Scientist: The target is Cmr5, an archaeal protein associated with the type III-B CRISPR system, and its site is a mostly helical surface. The binder is a 67-residue miniprotein.

Target sequence: MSEIEEFVKALVKGDHKKAVEIAKAVLEESQLKDKWVELAWRGWLAGLEKLSQTSLIVSLMNGLSSEDAKRYANYLESLAQVFSSNLPDRSGFAKGFLKSWVDLLNSYAALKEDRSSQ

Starting binder: NEEEELEELILDIVFDLLDNFILDVLRSYAKEQEKKGSPDVKEQKEEIKILEENMKKYREEERRKRQ

Modelled complex:
């Protein structure tokens, strides 16, 4: 199970301490291949440490169906293409964060489908 | 029907809140980079502005399609 899948599982359960531990472990590993992926994880860690916003986001995610999570992921993918079309790939600060969000939402959708099938 | 309209209104609110969370995380990062004197801050702020403008355009268009 990928780090993204473990992170999303912790968020859905409301286990914020475990979610923080996973994000910190990901950031400590030298195997991060993309600075923009690193920035997305730093953003998630910062968001979790802003307790009121993190609690709202977890509640909102738990309310999303698999279909709706995929709708939001597709929307973010479209936004990321704005940056791919208009900016050099190397300058993708926001693009990298959006792609990490897309991965998170797709993992959430898959988790939700697996629970429905059990 | 009213149930479908309510569900779409709620979803629209949820997506708007998620958009704002993304923007706030990016803004917080850019602010920390500014404190450190990073030369990238101007481009980061511009990217955040572009993202926000496109998020608003997309959300407004989605609302029109559902009415």
């Amino acid at each position: 199970m990928s780090e993204i899948e473990e992170f999303v599982k912790a968020l859905v359960k409301g286990d914020h301490k475990k979610a923080v531990e996973i994000a910190k472990a990901v950031l400590e590993e030298s195997q991060l291949k993309d600075k923009w992926v690193e920035l997305a994880w730093r953003g998630w860690l910062a968001g979790l440490e802003k307790l009121s916003q993190t609690s709202l986001i977890v509640s909102l995610m738990n309310g999303l169906s698999s279909e709706d999570a995929k709708r939001y992921a597709n929307y973010l993918e479209s936004l990321a293409q704005v940056f791919s079309s208009n900016l050099p790939d190397r300058s993708g600060f926001a693009k990298g964060f959006l792609k990490s969000w897309v991965d998170l939402l797709n993992s959430y959708a898959a988790l939700k489908e697996d629970r429905s099938s059990q | 029907n009213e149930e479908e309209e309510l569900e779409e209104l709620i979803l629209d609110i949820v997506f708007d809140l998620l958009d704002n969370f993304i923007l706030d995380v990016l803004r917080s990062y850019a602010k920390e980079q500014e404190k450190k004197g990073s030369p990238d801050v101007k481009e980061q702020k511009e990217e955040i502005k572009i993202l926000e403008e496109n998020m608003k355009k997309y959300r407004e268009e989605e609302r029109r399609k559902r009415q």

What does the site offer?

Colleague: Hydrophobic side chains such as the target's L39, L79, F83, F93, F97 and W101, along with tyrosines Y72 and Y75 and charged residues including R42, D68 and R71. The binder lays two helices against it. All structures and binding effects here are computed by a model, not measured in a laboratory.

Scientist: Each variant is built on the incumbent, the best binder so far, and compared with it. What does I22M with E47Q do?

Colleague: It performs about the same in silico, so the starting design stays. In the first helix, M22 keeps the target's F97 and W101 but loses Y72 and L76. In the second, Q47 stays against the target's F83 and F93, leaves L87 and adds a hydrogen bond to the R90 backbone. Gains and losses may cancel.

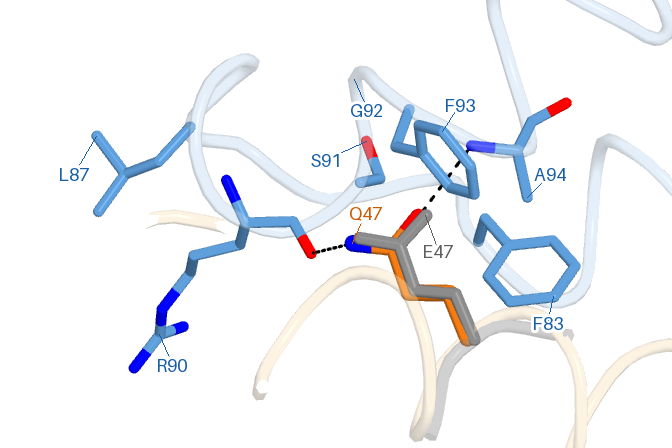
E47Q beside target F83, R90 and F93, with the old side chain gray, the new one orange and target residues blue. Only one of the repeated predictions is pictured each time, with dashes for its possible hydrogen bonds; the text counts only contacts that most of the models share.

Scientist: And E47R?

Colleague: It is predicted to bind far more weakly. The glutamate lies against the target's F83, L87 and F93 and hydrogen-bonds to the A94 backbone, whereas the arginine variant cannot be placed reliably. A long, positive side chain plausibly suits a hydrophobic patch beside the target's R90 poorly.

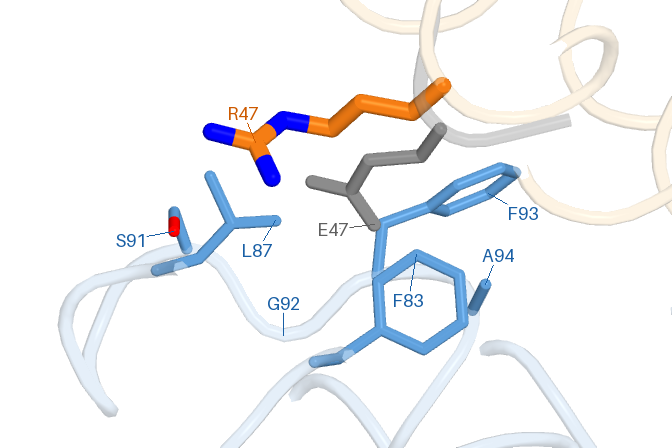
E47R laid onto the earlier design's pose, near target F83, L87 and F93.

Scientist: What about E47F?

Colleague: This variant outperforms in silico and becomes the incumbent. F47 gives up the backbone hydrogen bond and rests against the target's R90 and F93. A ring probably suits that aromatic neighbor and the arginine's flat face better than a carboxylate does. Elsewhere, binder E32 gains a salt bridge to target R42, while binder Y29, Q44 and I48 leave F93.

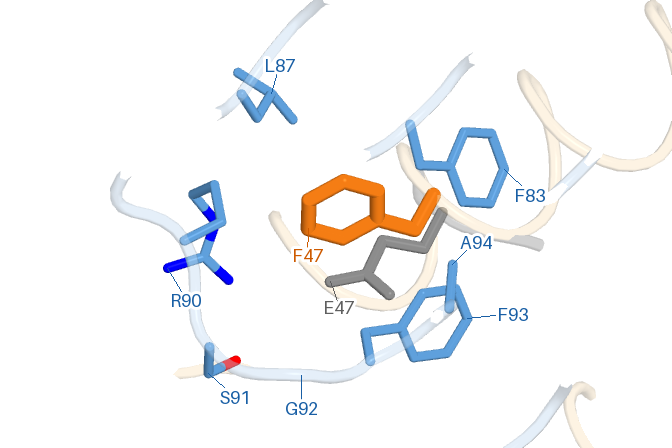
E47F among target F83, R90 and F93.

Scientist: How do F15V and E32Q fare together?

Colleague: They underperform badly in silico. In the first helix, F15 spans the target's R71 and Y72, but valine reaches only Y72. Neutral Q32 loses the salt bridge to target R42, and the bridge from binder E8 to target R71 also goes. Either mutation could be responsible.

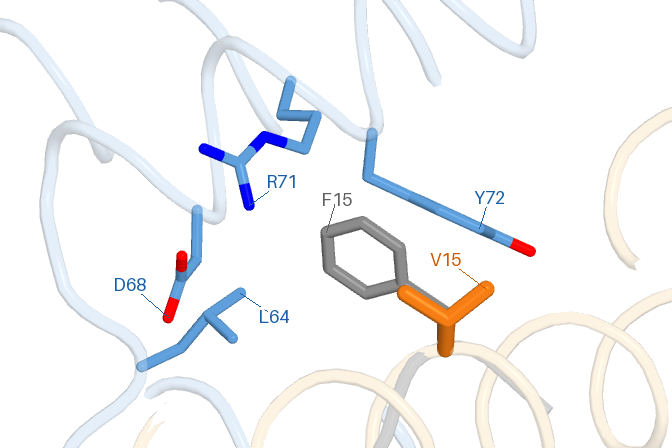
F15V near target D68, R71 and Y72.

Scientist: What happens with L26E?

Colleague: Predicted binding is much weaker. L26, in the first helix, nestles against the target's F93 and F97, and with glutamate no dependable complex emerges. Burying a charge against those rings is likely costly.

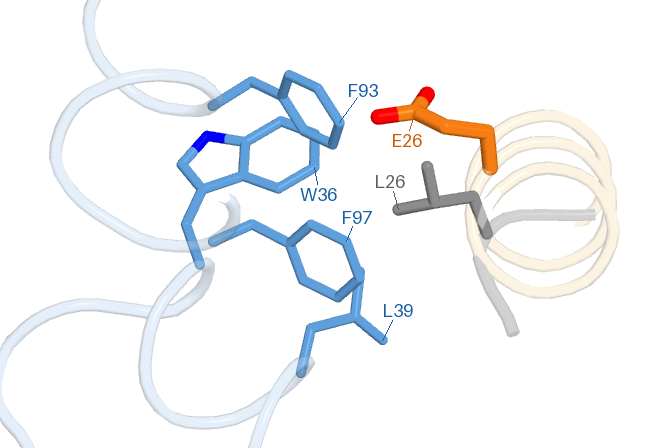
L26E beside target F93 and F97.

Scientist: And N54I, in the second helix?

Colleague: It underperforms by a wide margin in silico. N54 touches the target's V82, while isoleucine meets F83 and the binder shifts position. A nonpolar residue looks reasonable here, so the contacts don't readily explain the loss.

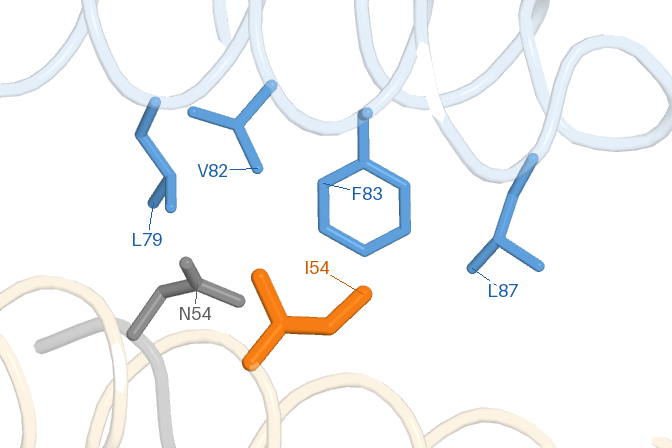
N54I near target L79, V82 and F83.

Scientist: What does F21N do?

Colleague: The variant is predicted to bind far more weakly, and its placement is uncertain. F21, in the first helix, covers the target's G47, I57 and W101. Glycine leaves room for a ring, and small, polar asparagine probably cannot fill that space.

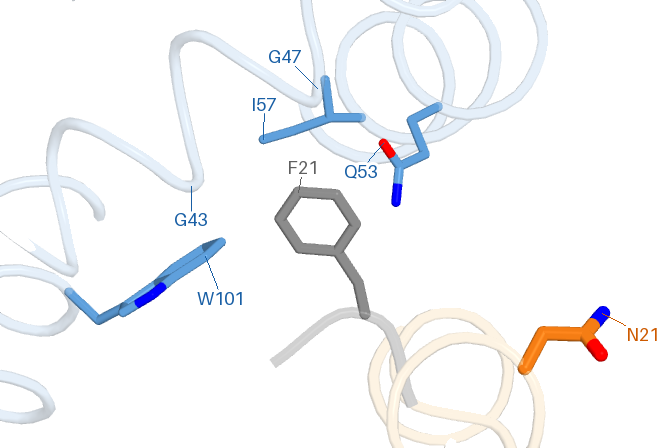
F21N laid onto the earlier design's pose, near target G47, I57 and W101.

Scientist: How about L26N?

Colleague: It underperforms in silico, though less severely than L26E. Asparagine only grazes the target's F93, A94 and F97, and binder E32 loses its salt bridge. Together, the variants suggest that this spot prefers a nonpolar residue and tolerates negative charge least.

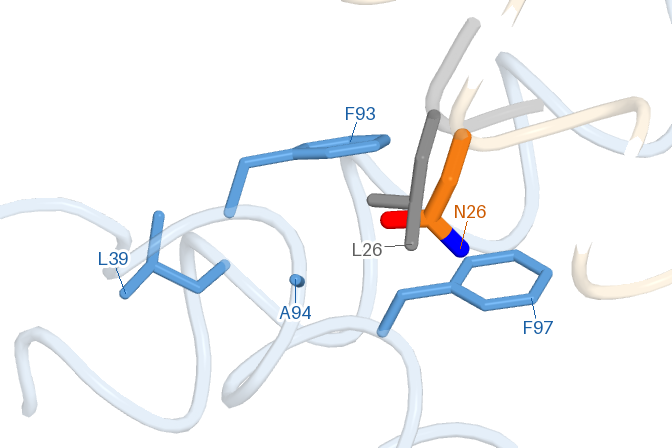
L26N beside target F93, A94 and F97.

Scientist: Y29I with D40N?

Colleague: Expected binding is much weaker. I29, late in the first helix, keeps the tyrosine's contact with target L39 and adds R42, but binder E32 loses its bridge to that arginine and binder V25 leaves target F97. In the second helix, N40 drops the aspartate's faint contact with target K35. The two effects cannot be separated.

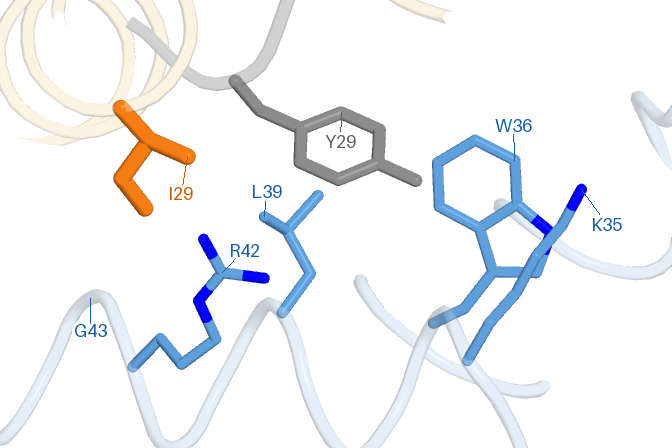
Y29I near target W36, L39 and R42.

Scientist: What comes of L17Y and F21T?

Colleague: In silico, the pair underperforms heavily and yields no trustworthy arrangement. L17 lies on the target's L56 and L60, where tyrosine may be too bulky, and threonine removes the ring beside target W101. Losing that ring could suffice, given F21N, but neither mutation is isolated here.

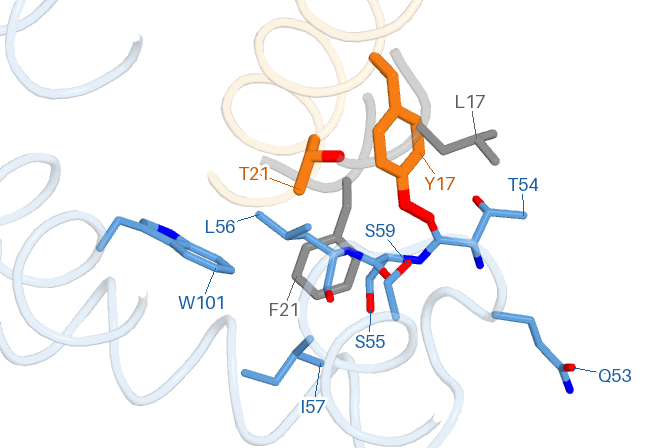
L17Y and F21T near target L56, I57 and W101.

Scientist: And F15L with Y29W?

Colleague: That combination is predicted to bind far more weakly. W29 still touches target L39, but L15 trades the target's R71 and Y72 for Y75 as the binder moves. Binder E8 and L11 lose target R71 and D68, respectively. The ring at 15 may help hold the helix in register, though the tryptophan could also drive the shift.

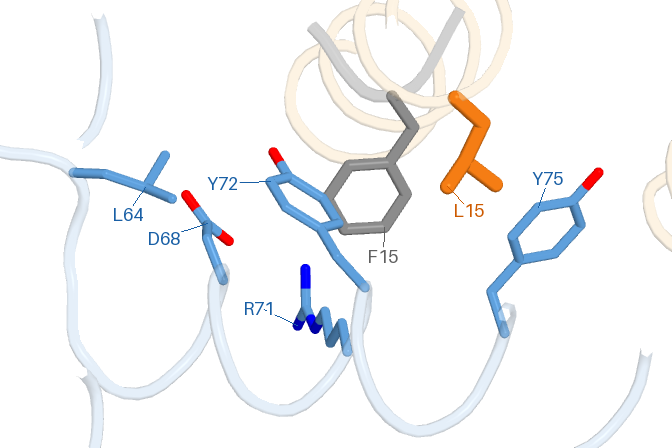
F15L near target R71, Y72 and Y75.

Scientist: What about Y58D and R59F?

Colleague: The variant underperforms sharply in silico. Both original residues, late in the second helix, lean on the target's Y75. D58 hardly reaches it and F59 finds no lasting partner, so uncovering that tyrosine is a likely cost of the pair.

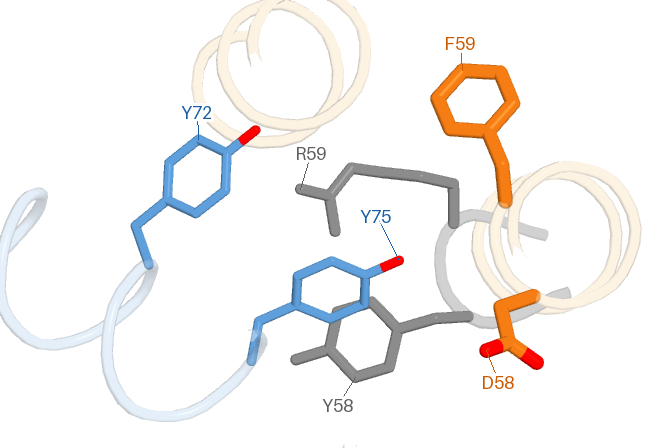
Y58D and R59F beside target Y72 and Y75.

Scientist: How does L18Y with Y29L turn out?

Colleague: Modelled binding is far weaker, with no convincing placement. L18 fits against the target's L60 and Y72, where a tyrosine might crowd the first helix, while leucine at 29 removes a ring from target L39. Which matters more is unclear.

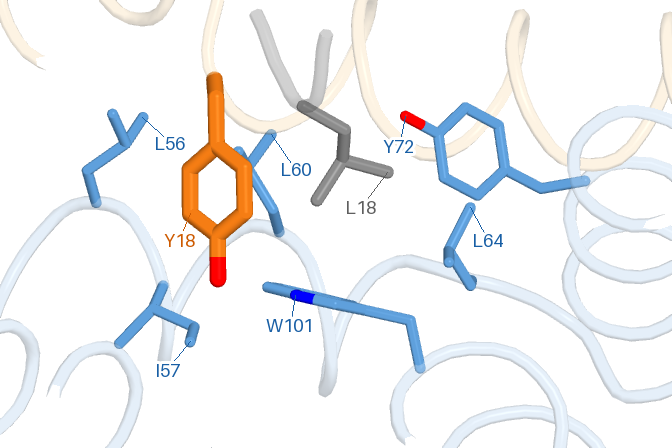
L18Y laid onto the earlier design's pose, near target L56, L60 and Y72.

Scientist: And D19N?

Colleague: It is predicted to bind much more weakly. D19, midway along the first helix, hydrogen-bonds with the target's Y72 and Y75. Asparagine keeps only Y75, and binder I22 also slips off Y72. A carboxylate accepts hydrogen bonds through both oxygens, which probably helps it engage both tyrosines.

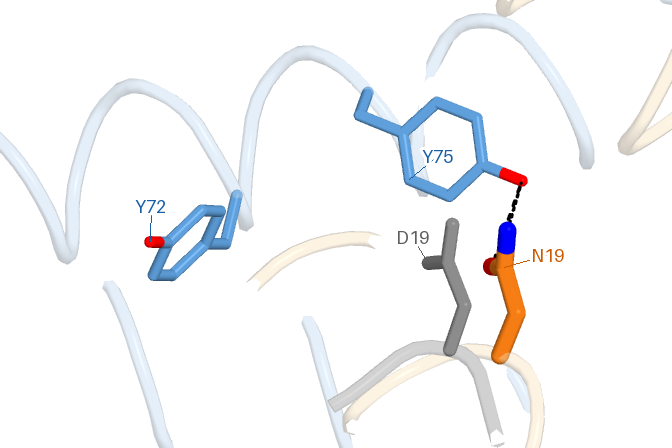
D19N beside target Y72 and Y75.

Scientist: What of L17K with D19E?

Colleague: This one underperforms in silico. K17 keeps the target's L56 but loses L60, and E19 bonds to target Y72 but not Y75. Binder E8 loses its salt bridge too. Aspartate's length may matter as well as its charge, although the lysine clouds that reading.

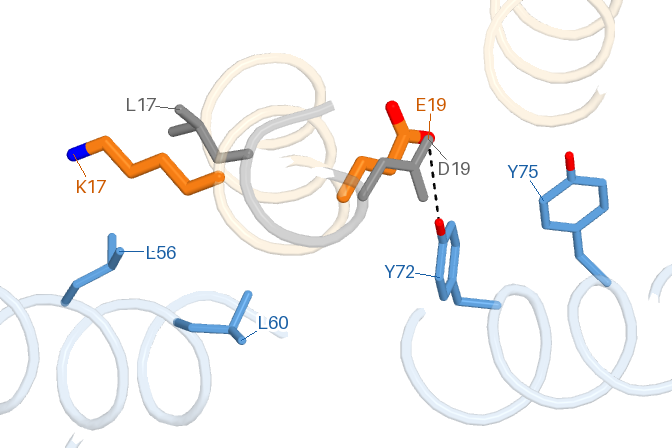
D19E and L17K near target L56, L60, Y72 and Y75.

Scientist: Q44H and R59Y?

Colleague: Predicted binding is essentially unchanged, and the incumbent stays. In the second helix, H44 reaches the target's W36 where glutamine has no steady partner, and Y59 keeps the arginine's contact with target Y75. Position 59 apparently needs no positive charge, at least in this pairing.

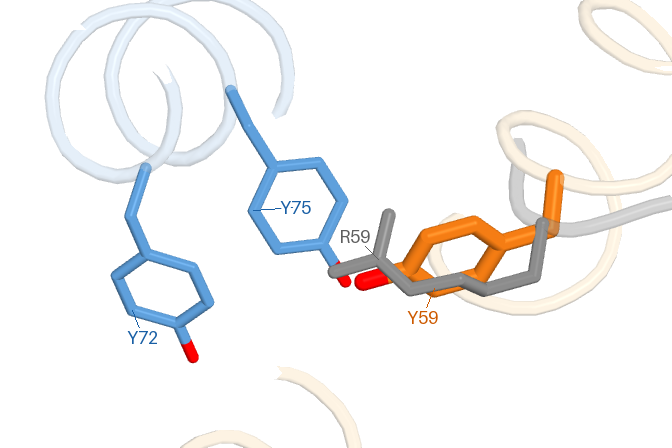
R59Y beside target Y72 and Y75.

Scientist: What do V25I and Q44S give?

Colleague: The variant outperforms in silico and becomes the incumbent, with F47 retained. I25, in the first helix, keeps the valine's contacts with the target's L39, G43 and F97 and extends to W101. S44 merely brushes target W36. Nearby, binder L17, L18 and F21 gain target T54, L56 and S55, respectively. Fuller packing by isoleucine is a plausible cause, but no variant tests it alone.

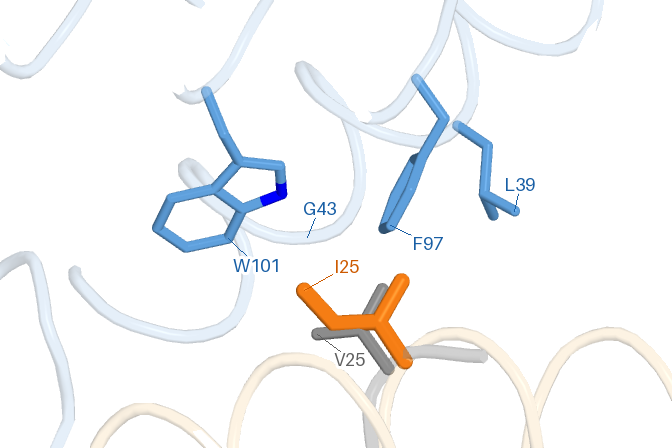
V25I among target L39, G43, F97 and W101.

Scientist: And L11H?

Colleague: It is predicted to bind more weakly. L11, early in the first helix, lies along the target's D68 and R71. Histidine hydrogen-bonds to D68 but loses R71, and binder I50 leaves target L87. An exposed hydrogen bond competes with water and may not repay the lost packing.

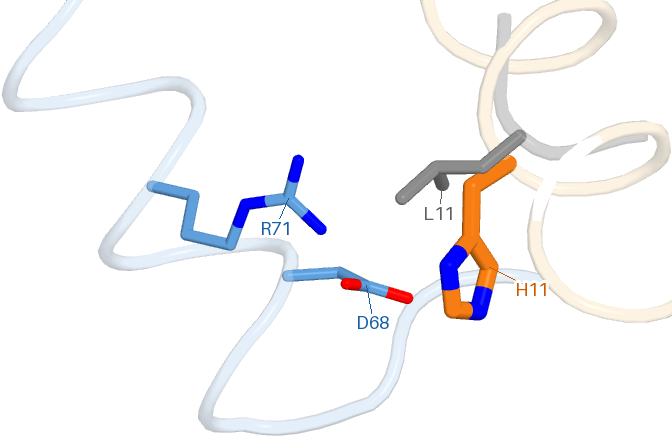
L11H beside target D68 and R71.

Scientist: Which design is best overall?

Colleague: The one carrying V25I, Q44S and E47F. It far outperforms the start in silico, with a confidently predicted interface.

Final binder: NEEEELEELILDIVFDLLDNFILDILRSYAKEQEKKGSPDVKESKEFIKILEENMKKYREEERRKRQ

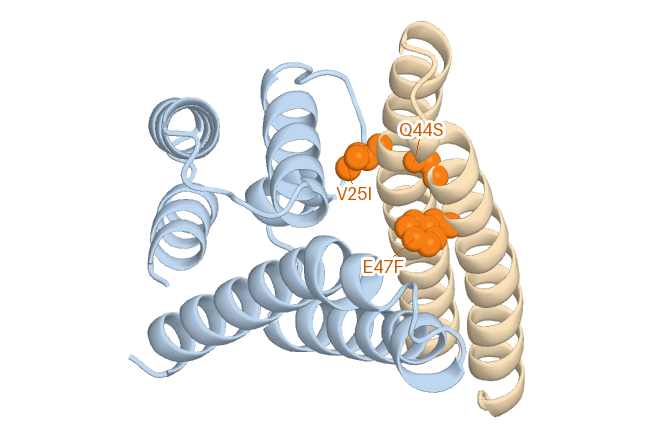
The final complex, with the target pale blue, the binder pale orange and the side chains that differ from the start as orange spheres.

Scientist: So what does this target want from a binder?

Colleague: The predictions favor a hydrophobic core on the binder's first helix: phenylalanine at 21 and aliphatic residues at 22, 25 and 26, covering the target's F93, F97 and W101. They also favor aspartate at 19 for target Y72 and Y75, and leucine at 11. On the second helix, they favor phenylalanine at 47 against target R90 and F93, and asparagine over isoleucine at 54.

Paired mutations suggest, less firmly, keeping the binder's F15, L17, L18, Y29 and Y58, along with the salt bridges from its E8 and E32 to target R71 and R42. Binder positions 44 and 59 look more forgiving. The models argue against small polar residues at 21, polar or charged ones at 26, arginine at 47 and asparagine at 19.